Shaping a helical minibinder to a loop-rich protein surface

The target is a cytoplasmic protein, or possibly one domain of it, and the site is built largely from loops. Loops expose backbone amides and carbonyls, which give up their water on binding and are best repaid with new hydrogen bonds. Here they lie among aromatic rings, prolines, leucines and charges of both signs. The chemical problem is to cover the nonpolar patches without stranding the polar groups between them.

Target sequence: MYLRPDEVARVLEKVGFTVDVVTQKAYGYRRGENYVYVNREARMGRTALVIHPTLKERSSTLAEPASDIKTCDHYQQFPLYLAGERHEHYGIPHGFSSRVALERYLNGLVMLPISRTCVFQ

Starting binder, 90 residues: GLLDELVELFAGGDIQEGIAIMHSFLREYIRRVLRVRASREFNKIIDEFLIAFAKEFKKVRRRSREEIRRFIERELDEILRRLEEEARRQ

Backbone model:
């Protein structure tokens, strides 16, 4: 039902993301100031797209997250989750049921001010 | 700016959000200001700093807003110097 990780990666490339890193657990993708991970461990795709946690509020207006967080030691572009027992990196996971839905989401994400964080900086 | 926002977050108890913003800032500093790609060494430096920062902040969390500001400012100055030094080694 959900797009699989490699399908998510293909859509990211279609809308202008460029692969930055490939690991056993993750693909890291960059487009300008946006950075996202593809969760290669999401066999059924429910958690296949992982976005930066500082974008959670903006992202939630576009699509409901699959869960509160997704931790992975390979998400090194993302911050550490210090409330957990292990200090792994984390992001906010999403799953999409169609390429069109994902493309719409990604275009909306780019159209938003990418960094409330950058504005603060 | 950044320091004011971090003071608001940390003084208000939003520590994880403050750490996330610092992390994002430090990585963008490496990319945009130092103009190098983040290596394993940079990742380790940032992660170790933020872990230590969070531990040390717990000791000052109940202090005045000005004391918290000085703590954050001092820690940021130190990590930026450390990242600049690592960038010269690359």
């Amino acid at each position: 039902m959900y797009l699989r990780p490699d399908e998510v990666a293909r859509v990211l490339e279609k809308v202008g993301f460029t692969v930055d890193v490939v690991t056993q657990k993750a693909y890291g993708y960059r487009r300008g100031e946006n950075y996202v991970y593809v969760n290669r461990e999401a066999r059924m795709g429910r958690t296949a797209l992982v976005i930066h946690p500082t974008l959670k509020e903006r992202s939630s207006t576009l699509a409901e997250p699959a869960s509160d967080i997704k931790t992975c030691d390979h998400y090194q572009q993302f911050p550490l989750y210090l409330a957990g027992e292990r200090h792994e990196h984390y992001g906010i996971p999403h799953g999409f049921s169609s390429r069109v839905a994902l493309e719409r989401y990604l275009n909306g994400l780019v159209m938003l001010p990418i960094s409330r964080t950058c504005v603060f900086q | 700016g950044l320091l004011d926002e971090l003071v608001e977050l940390f003084a208000g108890g939003d520590i994880q959000e403050g750490i996330a913003i610092m992390h994002s800032f430090l990585r963008e500093y490496i990319r945009r200001v130092l103009r190098v790609r983040a290596s394993r060494e940079f990742n380790k430096i940032i992660d170790e700093f933020l872990i230590a920062f969070a531990k040390e902040f717990k000791k000052v969390r109940r202090r005045s807003r000005e004391e918290i500001r000085r703590f954050i400012e001092r820690e940021l100055d130190e990590i930026l110097r450390r990242l600049e030094e690592e960038a010269r080694r690359q």

All structures and binding outcomes described here are computational predictions, and none comes from an assay.

The starting binder meets the target through helices 2 and 3, mainly along the target loop from Q76 to L82. Each mutant is made from the best design so far, called the template, and is compared with it. Mutated positions always belong to the binder.

1. With Q16M, H23W and E28D, the binder is predicted to bind the target less tightly. All three lie in helix 2. In the template, Q16 hydrogen-bonds to the backbone of target L80 and L82 and rests against Y81 and Y90, while H23 bonds to the backbone of target F78 and packs against F78 and P79. E28 has no stable partner. Methionine lacks glutamine's amide and tryptophan is much bulkier than histidine, but the mutant has no reliable pose, and the loss cannot be assigned to one mutation.

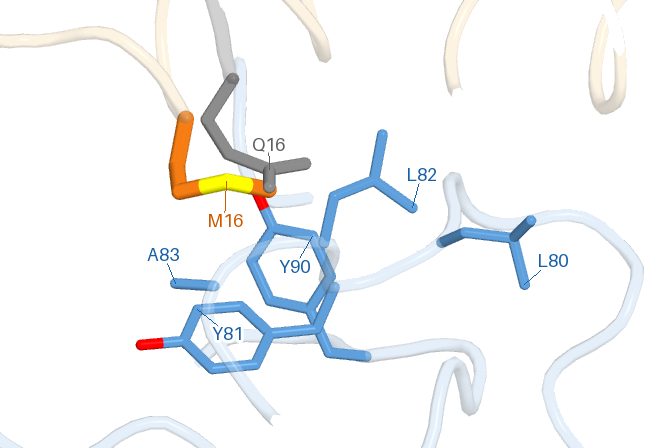
Q16M beside target L80, Y81, L82, A83 and Y90, with the old side chain gray, the new one orange and the target's residues blue. In every panel, a dashed line is a polar contact in that particular model; a bond that most other predictions lack is treated as absent in the text.

2. If the binder undergoes G1W, A20E and E28K, its complex is expected to form less readily. Neither G1, at the chain terminus, nor E28 holds a steady contact in the template, whereas A20 in helix 2 lies against target P79. Replacing a methyl group with a carboxylate beside that nonpolar ring could be costly. This is only an inference, since three residues change and the mutant cannot be placed with confidence.

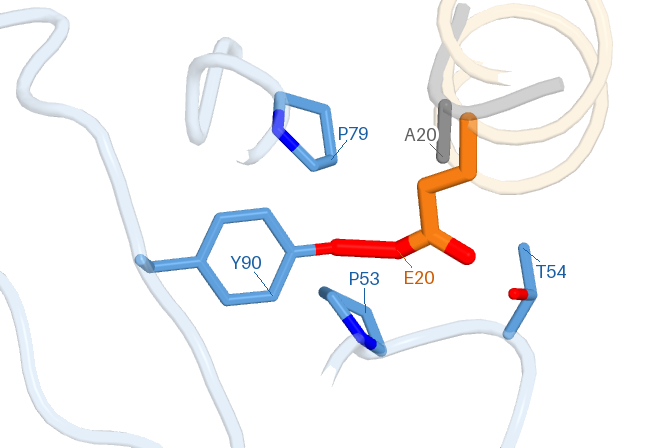
A20E with target P53, T54, P79 and Y90.

3. The calculation places L2N about level with the template. L2, in helix 1, has no lasting contact with the target, and the asparagine lies against target V119. A small polar side chain probably gains little from touching valine, and the mutation is not kept.

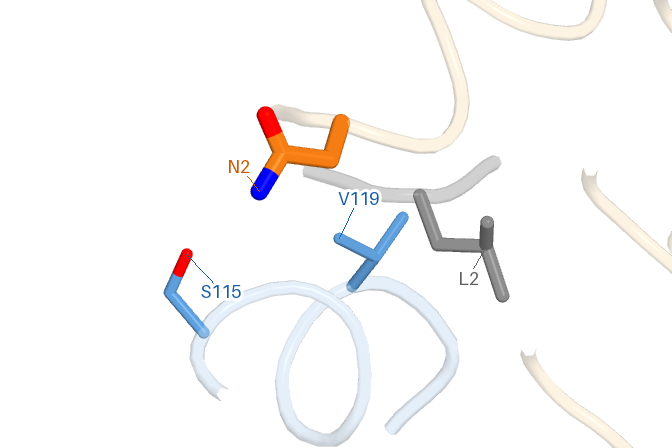
L2N near target S115 and V119, with the old binder laid onto the new pose.

4. One would expect the R27W mutant to bind more weakly than the template. From helix 2, R27 hydrogen-bonds to target Q77 and the backbone of Q76, and also packs along Q77. Arginine carries several donors on a flexible stem, which suits a pair of glutamines. The rigid indole has only one donor and presumably cannot reproduce the arrangement, although the model yields no dependable pose to show this.

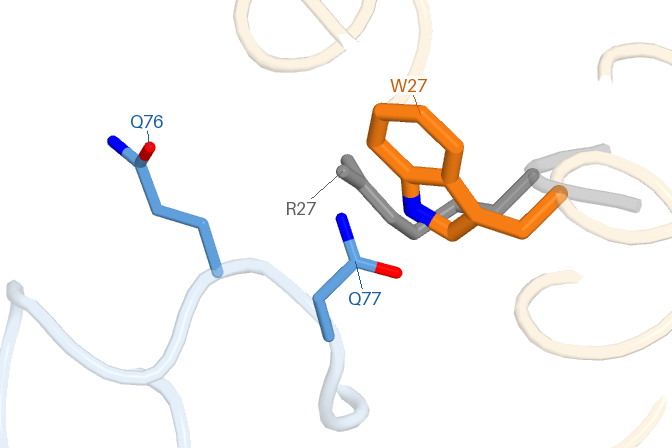
R27W with target Q76 and Q77.

5. Once H23R is made, the predicted interaction is severely undermined. The histidine fits against target F78 and P79 while bonding to the F78 backbone, and the arginine mutant finds no convincing placement. Arginine can also donate hydrogen bonds, so the likely difficulty is its length and charge in a space that accommodates a compact ring.

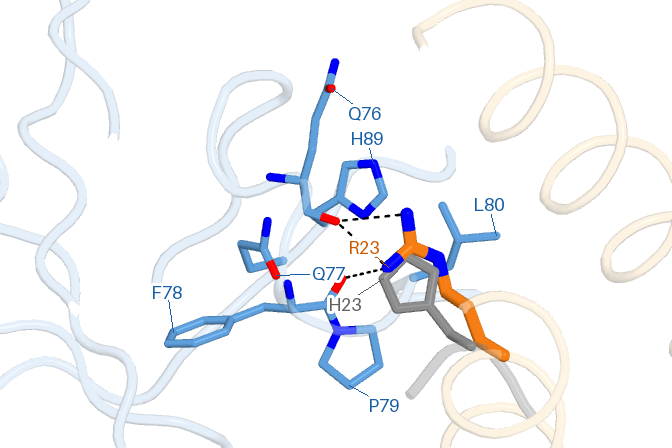
H23R among target Q76, Q77, F78, P79, L80 and H89.

6. Following Q16E, the binder is predicted to bind about as tightly as the template. Glutamate keeps glutamine's shape but cannot donate a hydrogen bond. The bonds to the backbone of target L80 and L82 disappear, as does the packing against Y81 and Y90, leaving only a light touch on Y81 and A83. The contacts do not explain why so little changes. The template keeps Q16.

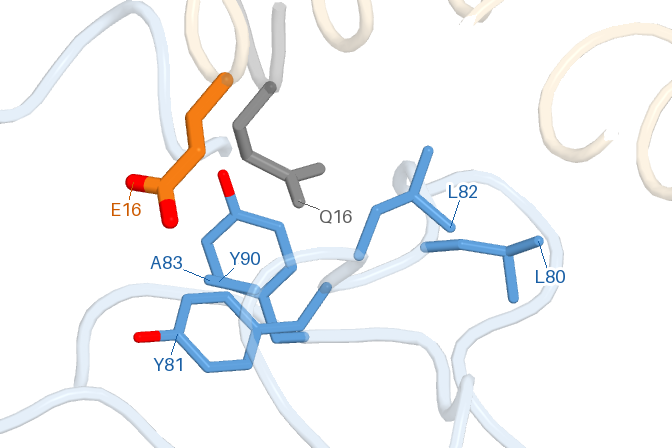
Q16E beside target L80, Y81, L82, A83 and Y90.

7. With L2V, Q16W and R27Y, the modelled complex forms far less readily. L2 has no steady partner, but the other two mutations put aromatic rings where flexible polar side chains bond to the target loop, at L80 and L82 for Q16 and at Q76 and Q77 for R27. No trustworthy pose emerges. The result is consistent with R27W, though it does not separate the three mutations.

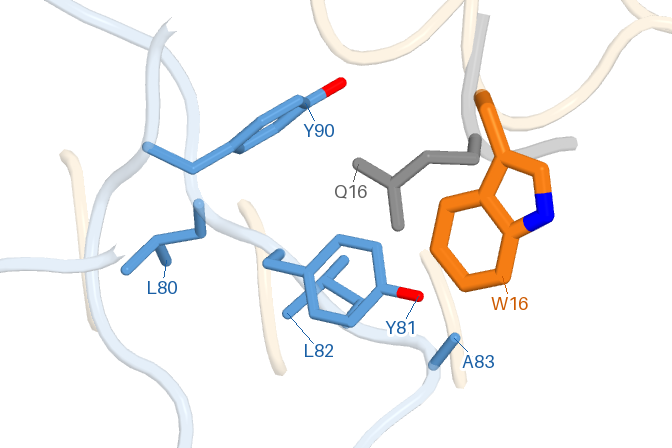
Q16W beside target L80, Y81, L82, A83 and Y90.

8. The prediction puts H23L far below the template. Leucine might seem a natural partner for target F78 and P79, but it has neither histidine's flat ring nor its hydrogen-bonding nitrogens, and the mutant has no well-defined pose. Taken with H23R, this suggests that the position needs compact shape and polarity together.

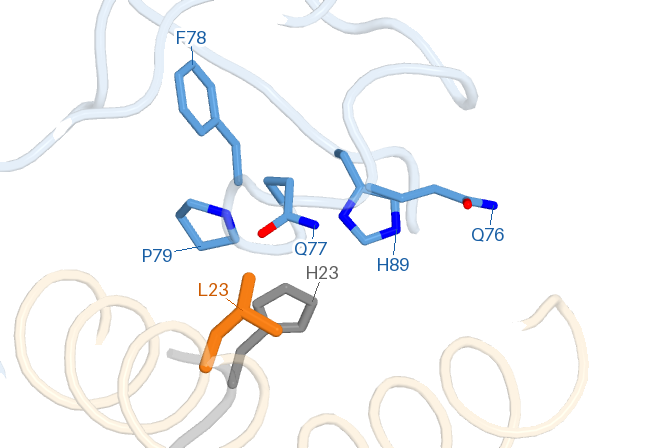
H23L among target Q76, Q77, F78, P79 and H89.

9. One would expect the N43L mutant to bind far more tightly than the template. In helix 3, N43 hydrogen-bonds to target Q76, whereas leucine packs against both Q76 and Q77. Glutamine has a nonpolar stem, and covering two such stems may be worth more than a hydrogen bond that water can replace. The rest of the interface also shifts. Binder Q16 gains a bond to target Y90, and R27 comes near the like charge of target R30. Binder H23 loses its bond to the F78 backbone, D47 its bond to target H89, and I51 its packing against target H87. The N43L mutant becomes the template.

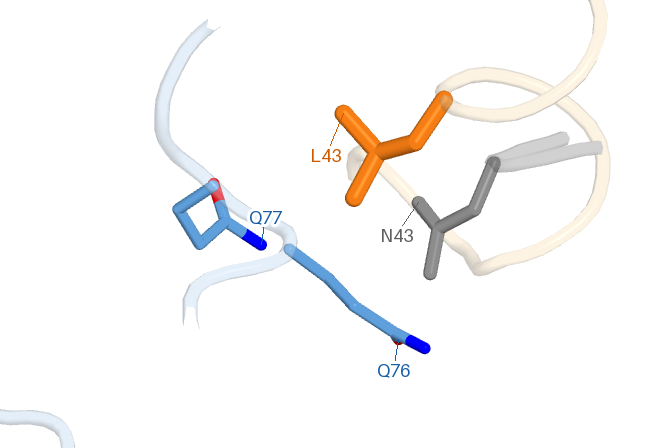
N43L with target Q76 and Q77.

10. Once S24A is made, the predicted interaction is essentially preserved. S24, in helix 2, only grazes target H52, T54 and M111, and alanine grazes H52 alone. The hydroxyl appears to contribute little, and the template is unchanged.

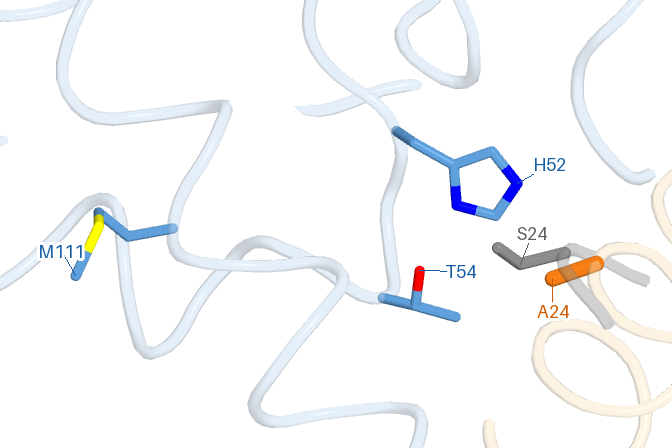
S24A near target H52, T54 and M111.

11. Following L3D, E28R and R31Y, the binder is predicted to bind more tightly. In the template, E28 sits near target E33, one negative charge against another. R28 instead forms a salt bridge with E33, hydrogen-bonds to the backbone of target M111 and L112, and packs along the loop from M111 to I114. Its neighbour in helix 2, R31, gives up a salt bridge with E33, and the tyrosine lies against target G32 and E33. In helix 1, a leucine that brushed target V119 becomes an aspartate paired with target R116. Elsewhere, binder H23 gains a bond to target H52, S24 packs against target T54, and R37 against target R30. Turning a repulsion into an attraction makes E28R a plausible contributor, but it is not tested alone. All three mutations are carried forward in the new template.

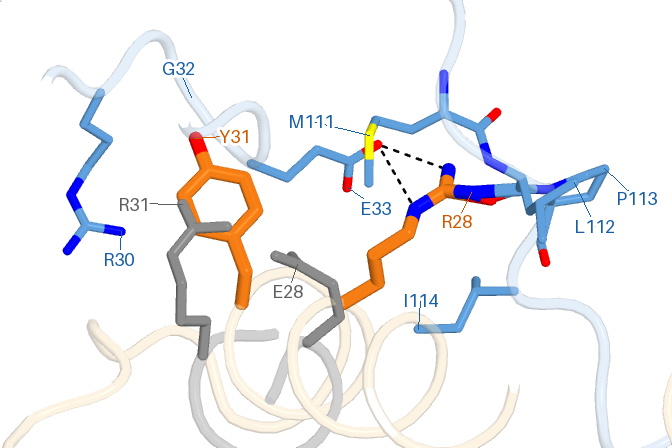
E28R and R31Y with target R30, G32, E33, M111, L112, P113 and I114.

12. If this template undergoes S24A, its complex is expected to form about as readily. The serine now packs against target T54, while alanine only skims H52, T54 and I114. Binder L2 picks up a backbone-to-backbone hydrogen bond with target S115. Either small residue seems to serve, and the serine stays.

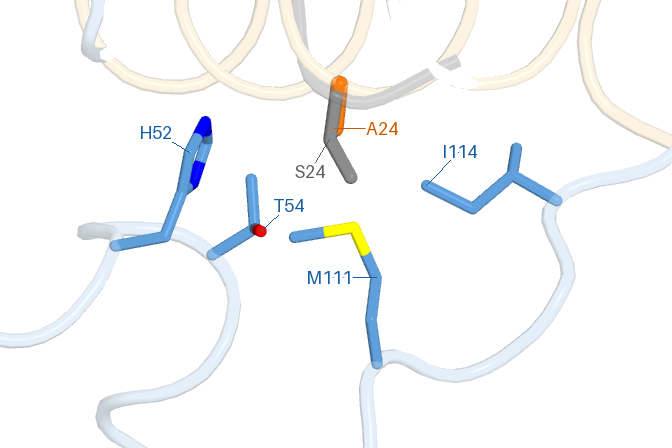
S24A near target H52, T54, M111 and I114.

13. The model places G1S, A38V and D77R roughly level with the template. Position 1 only brushes the target, at V119 before and C118 after. Loop residue 38 bonds to target Q77 through its backbone, which valine does as well as alanine. Reversing the charge of D77 in helix 4 removes its salt bridge with target R116. Binder D3 and F25 also lose their contacts with R116, and R27 its packing against Q77. New packing of binder F25 and L80 against target F120 may compensate. None of the mutations is kept.

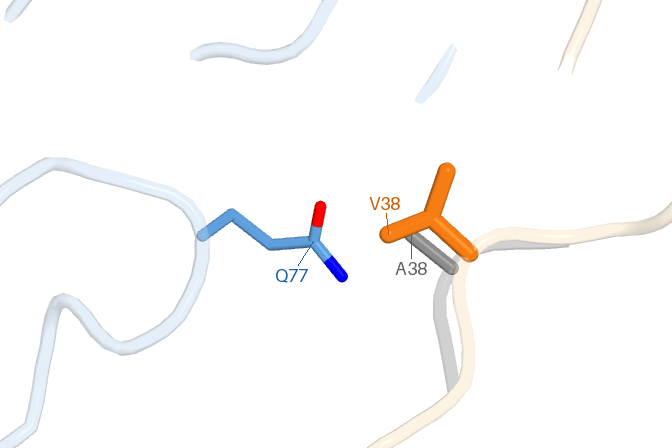
A38V beside target Q77.

14. One would expect the mutant carrying D3L, Y31F and R32Q to bind about as tightly as the template. F31 packs against target G32 and E33 as tyrosine does, suggesting that the hydroxyl is dispensable. In helix 2, Q32 trades arginine's salt bridge with E33 for hydrogen bonds to E33 and the backbone of target L112 and I114, and packs against E33 and I114. L3 gives up the salt bridge with target R116 but makes a backbone bond to V119. Binder F25 moves from R116 to V119, and L76 also leaves R116. The exchanges appear to balance, and the template stands.

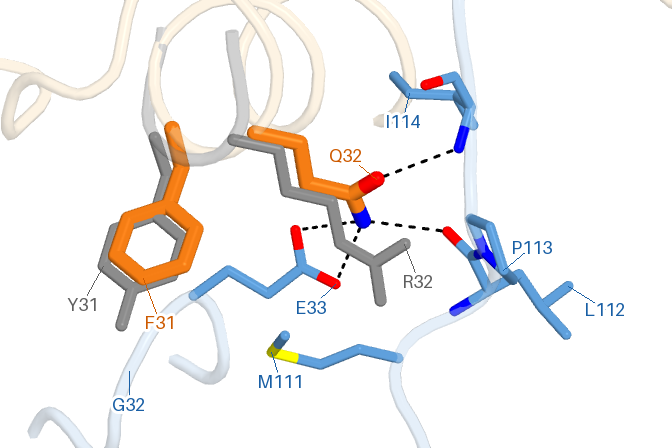
R32Q and Y31F with target G32, E33, M111, L112, P113 and I114.

15. Once H23K is made, the computed interaction is greatly weakened. In this template, histidine bonds to target H52 and packs against F78 and P79. Lysine bonds to the backbone of Q76 and F78 and still packs against F78, but loses H52 and P79. Binder Q16 loses its bonds to target Y90 and the A83 backbone, and D3 its salt bridge with R116. New packing of Q16 against target L82 and of A20 against P79 does not make up the difference. As with arginine and leucine, the likely lesson is that an open chain substitutes poorly for the polar ring.

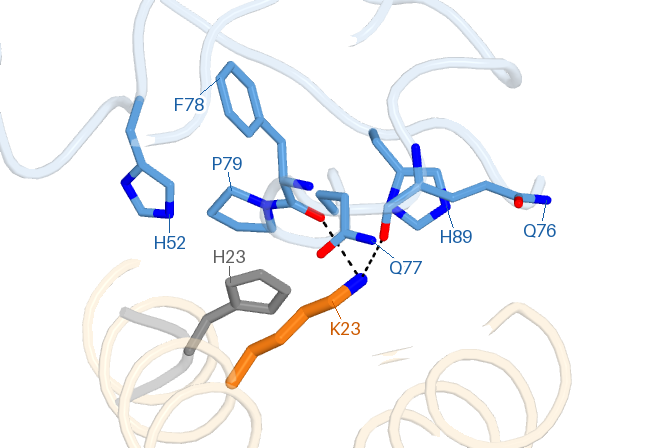
H23K among target H52, Q76, Q77, F78, P79 and H89.

16. Following D3Y, S24N and L50W, the binder is predicted to bind far less tightly. Y3 loses the salt bridge with target R116 and finds no steady partner. N24 packs against target H52 as well as T54. In helix 3, L50 only grazes target L82, and the much larger tryptophan does no more than graze L80 and L82. Binder H23, R27 and D47 gain hydrogen bonds, but Q16 loses those to target A83 and Y90, and I19 no longer packs against L82. Added bulk may unseat this end of the interface, though no single mutation can be blamed.

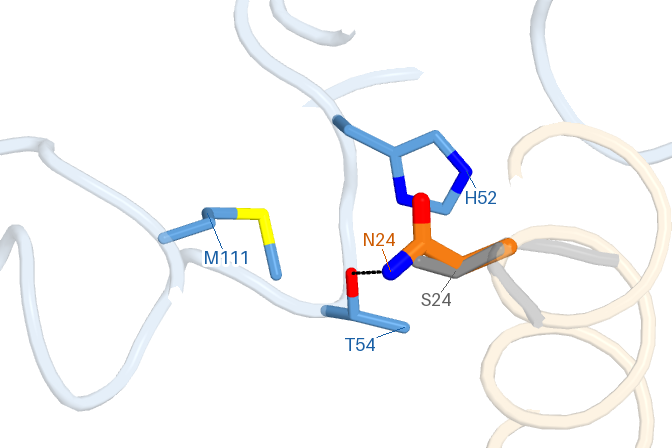
S24N near target H52, T54 and M111.

The best design overall is the template from mutant 11, which carries L3D, E28R, R31Y and N43L. It is predicted to bind far better than the starting binder, and its interface is modelled with confidence.

Final sequence: GLDDELVELFAGGDIQEGIAIMHSFLRRYIYRVLRVRASREFLKIIDEFLIAFAKEFKKVRRRSREEIRRFIERELDEILRRLEEEARRQ

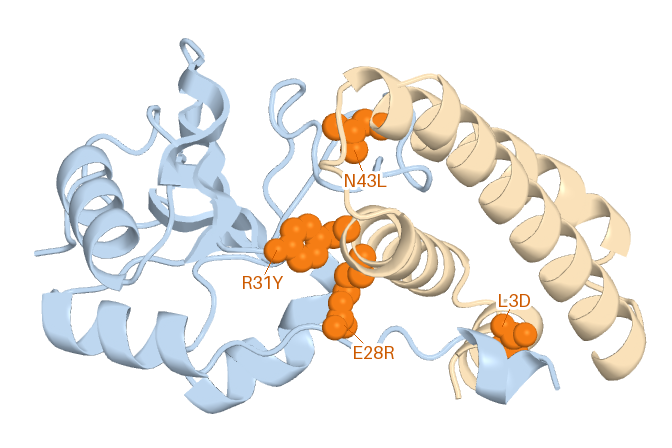
The whole final complex, with the target pale blue, the binder pale orange and the side chains that differ from the start shown as orange spheres.

The predictions favor a binder that grips the target loop from Q76 to L82 with a mixture of polar and nonpolar side chains. The clearest preferences are leucine at binder position 43, covering target Q76 and Q77, and histidine at 23, set among target H52, F78 and P79. Arginine at 27 supplies flexible donors for Q77. Glutamine at 16 bonds to the loop's backbone, although glutamate is tolerated in the starting design, and I19, D47 and I51 pack against target L82 and L80.

On the neighbouring patch, the predictions favor arginine at 28 facing target E33 and the M111 to I114 loop, together with an aromatic ring at 31 and aspartate at 3, a combination supported only as a group. Position 32 appears to accept arginine or glutamine, and position 24 serine or alanine. The salt bridges to target R116 seem replaceable when other contacts form nearby.

The changes to avoid are arginine, lysine or leucine at 23 and tryptophan at 27. Glutamate at 20 and added bulk at 16, 24 or 50 are also suspect, though each appears only alongside other mutations.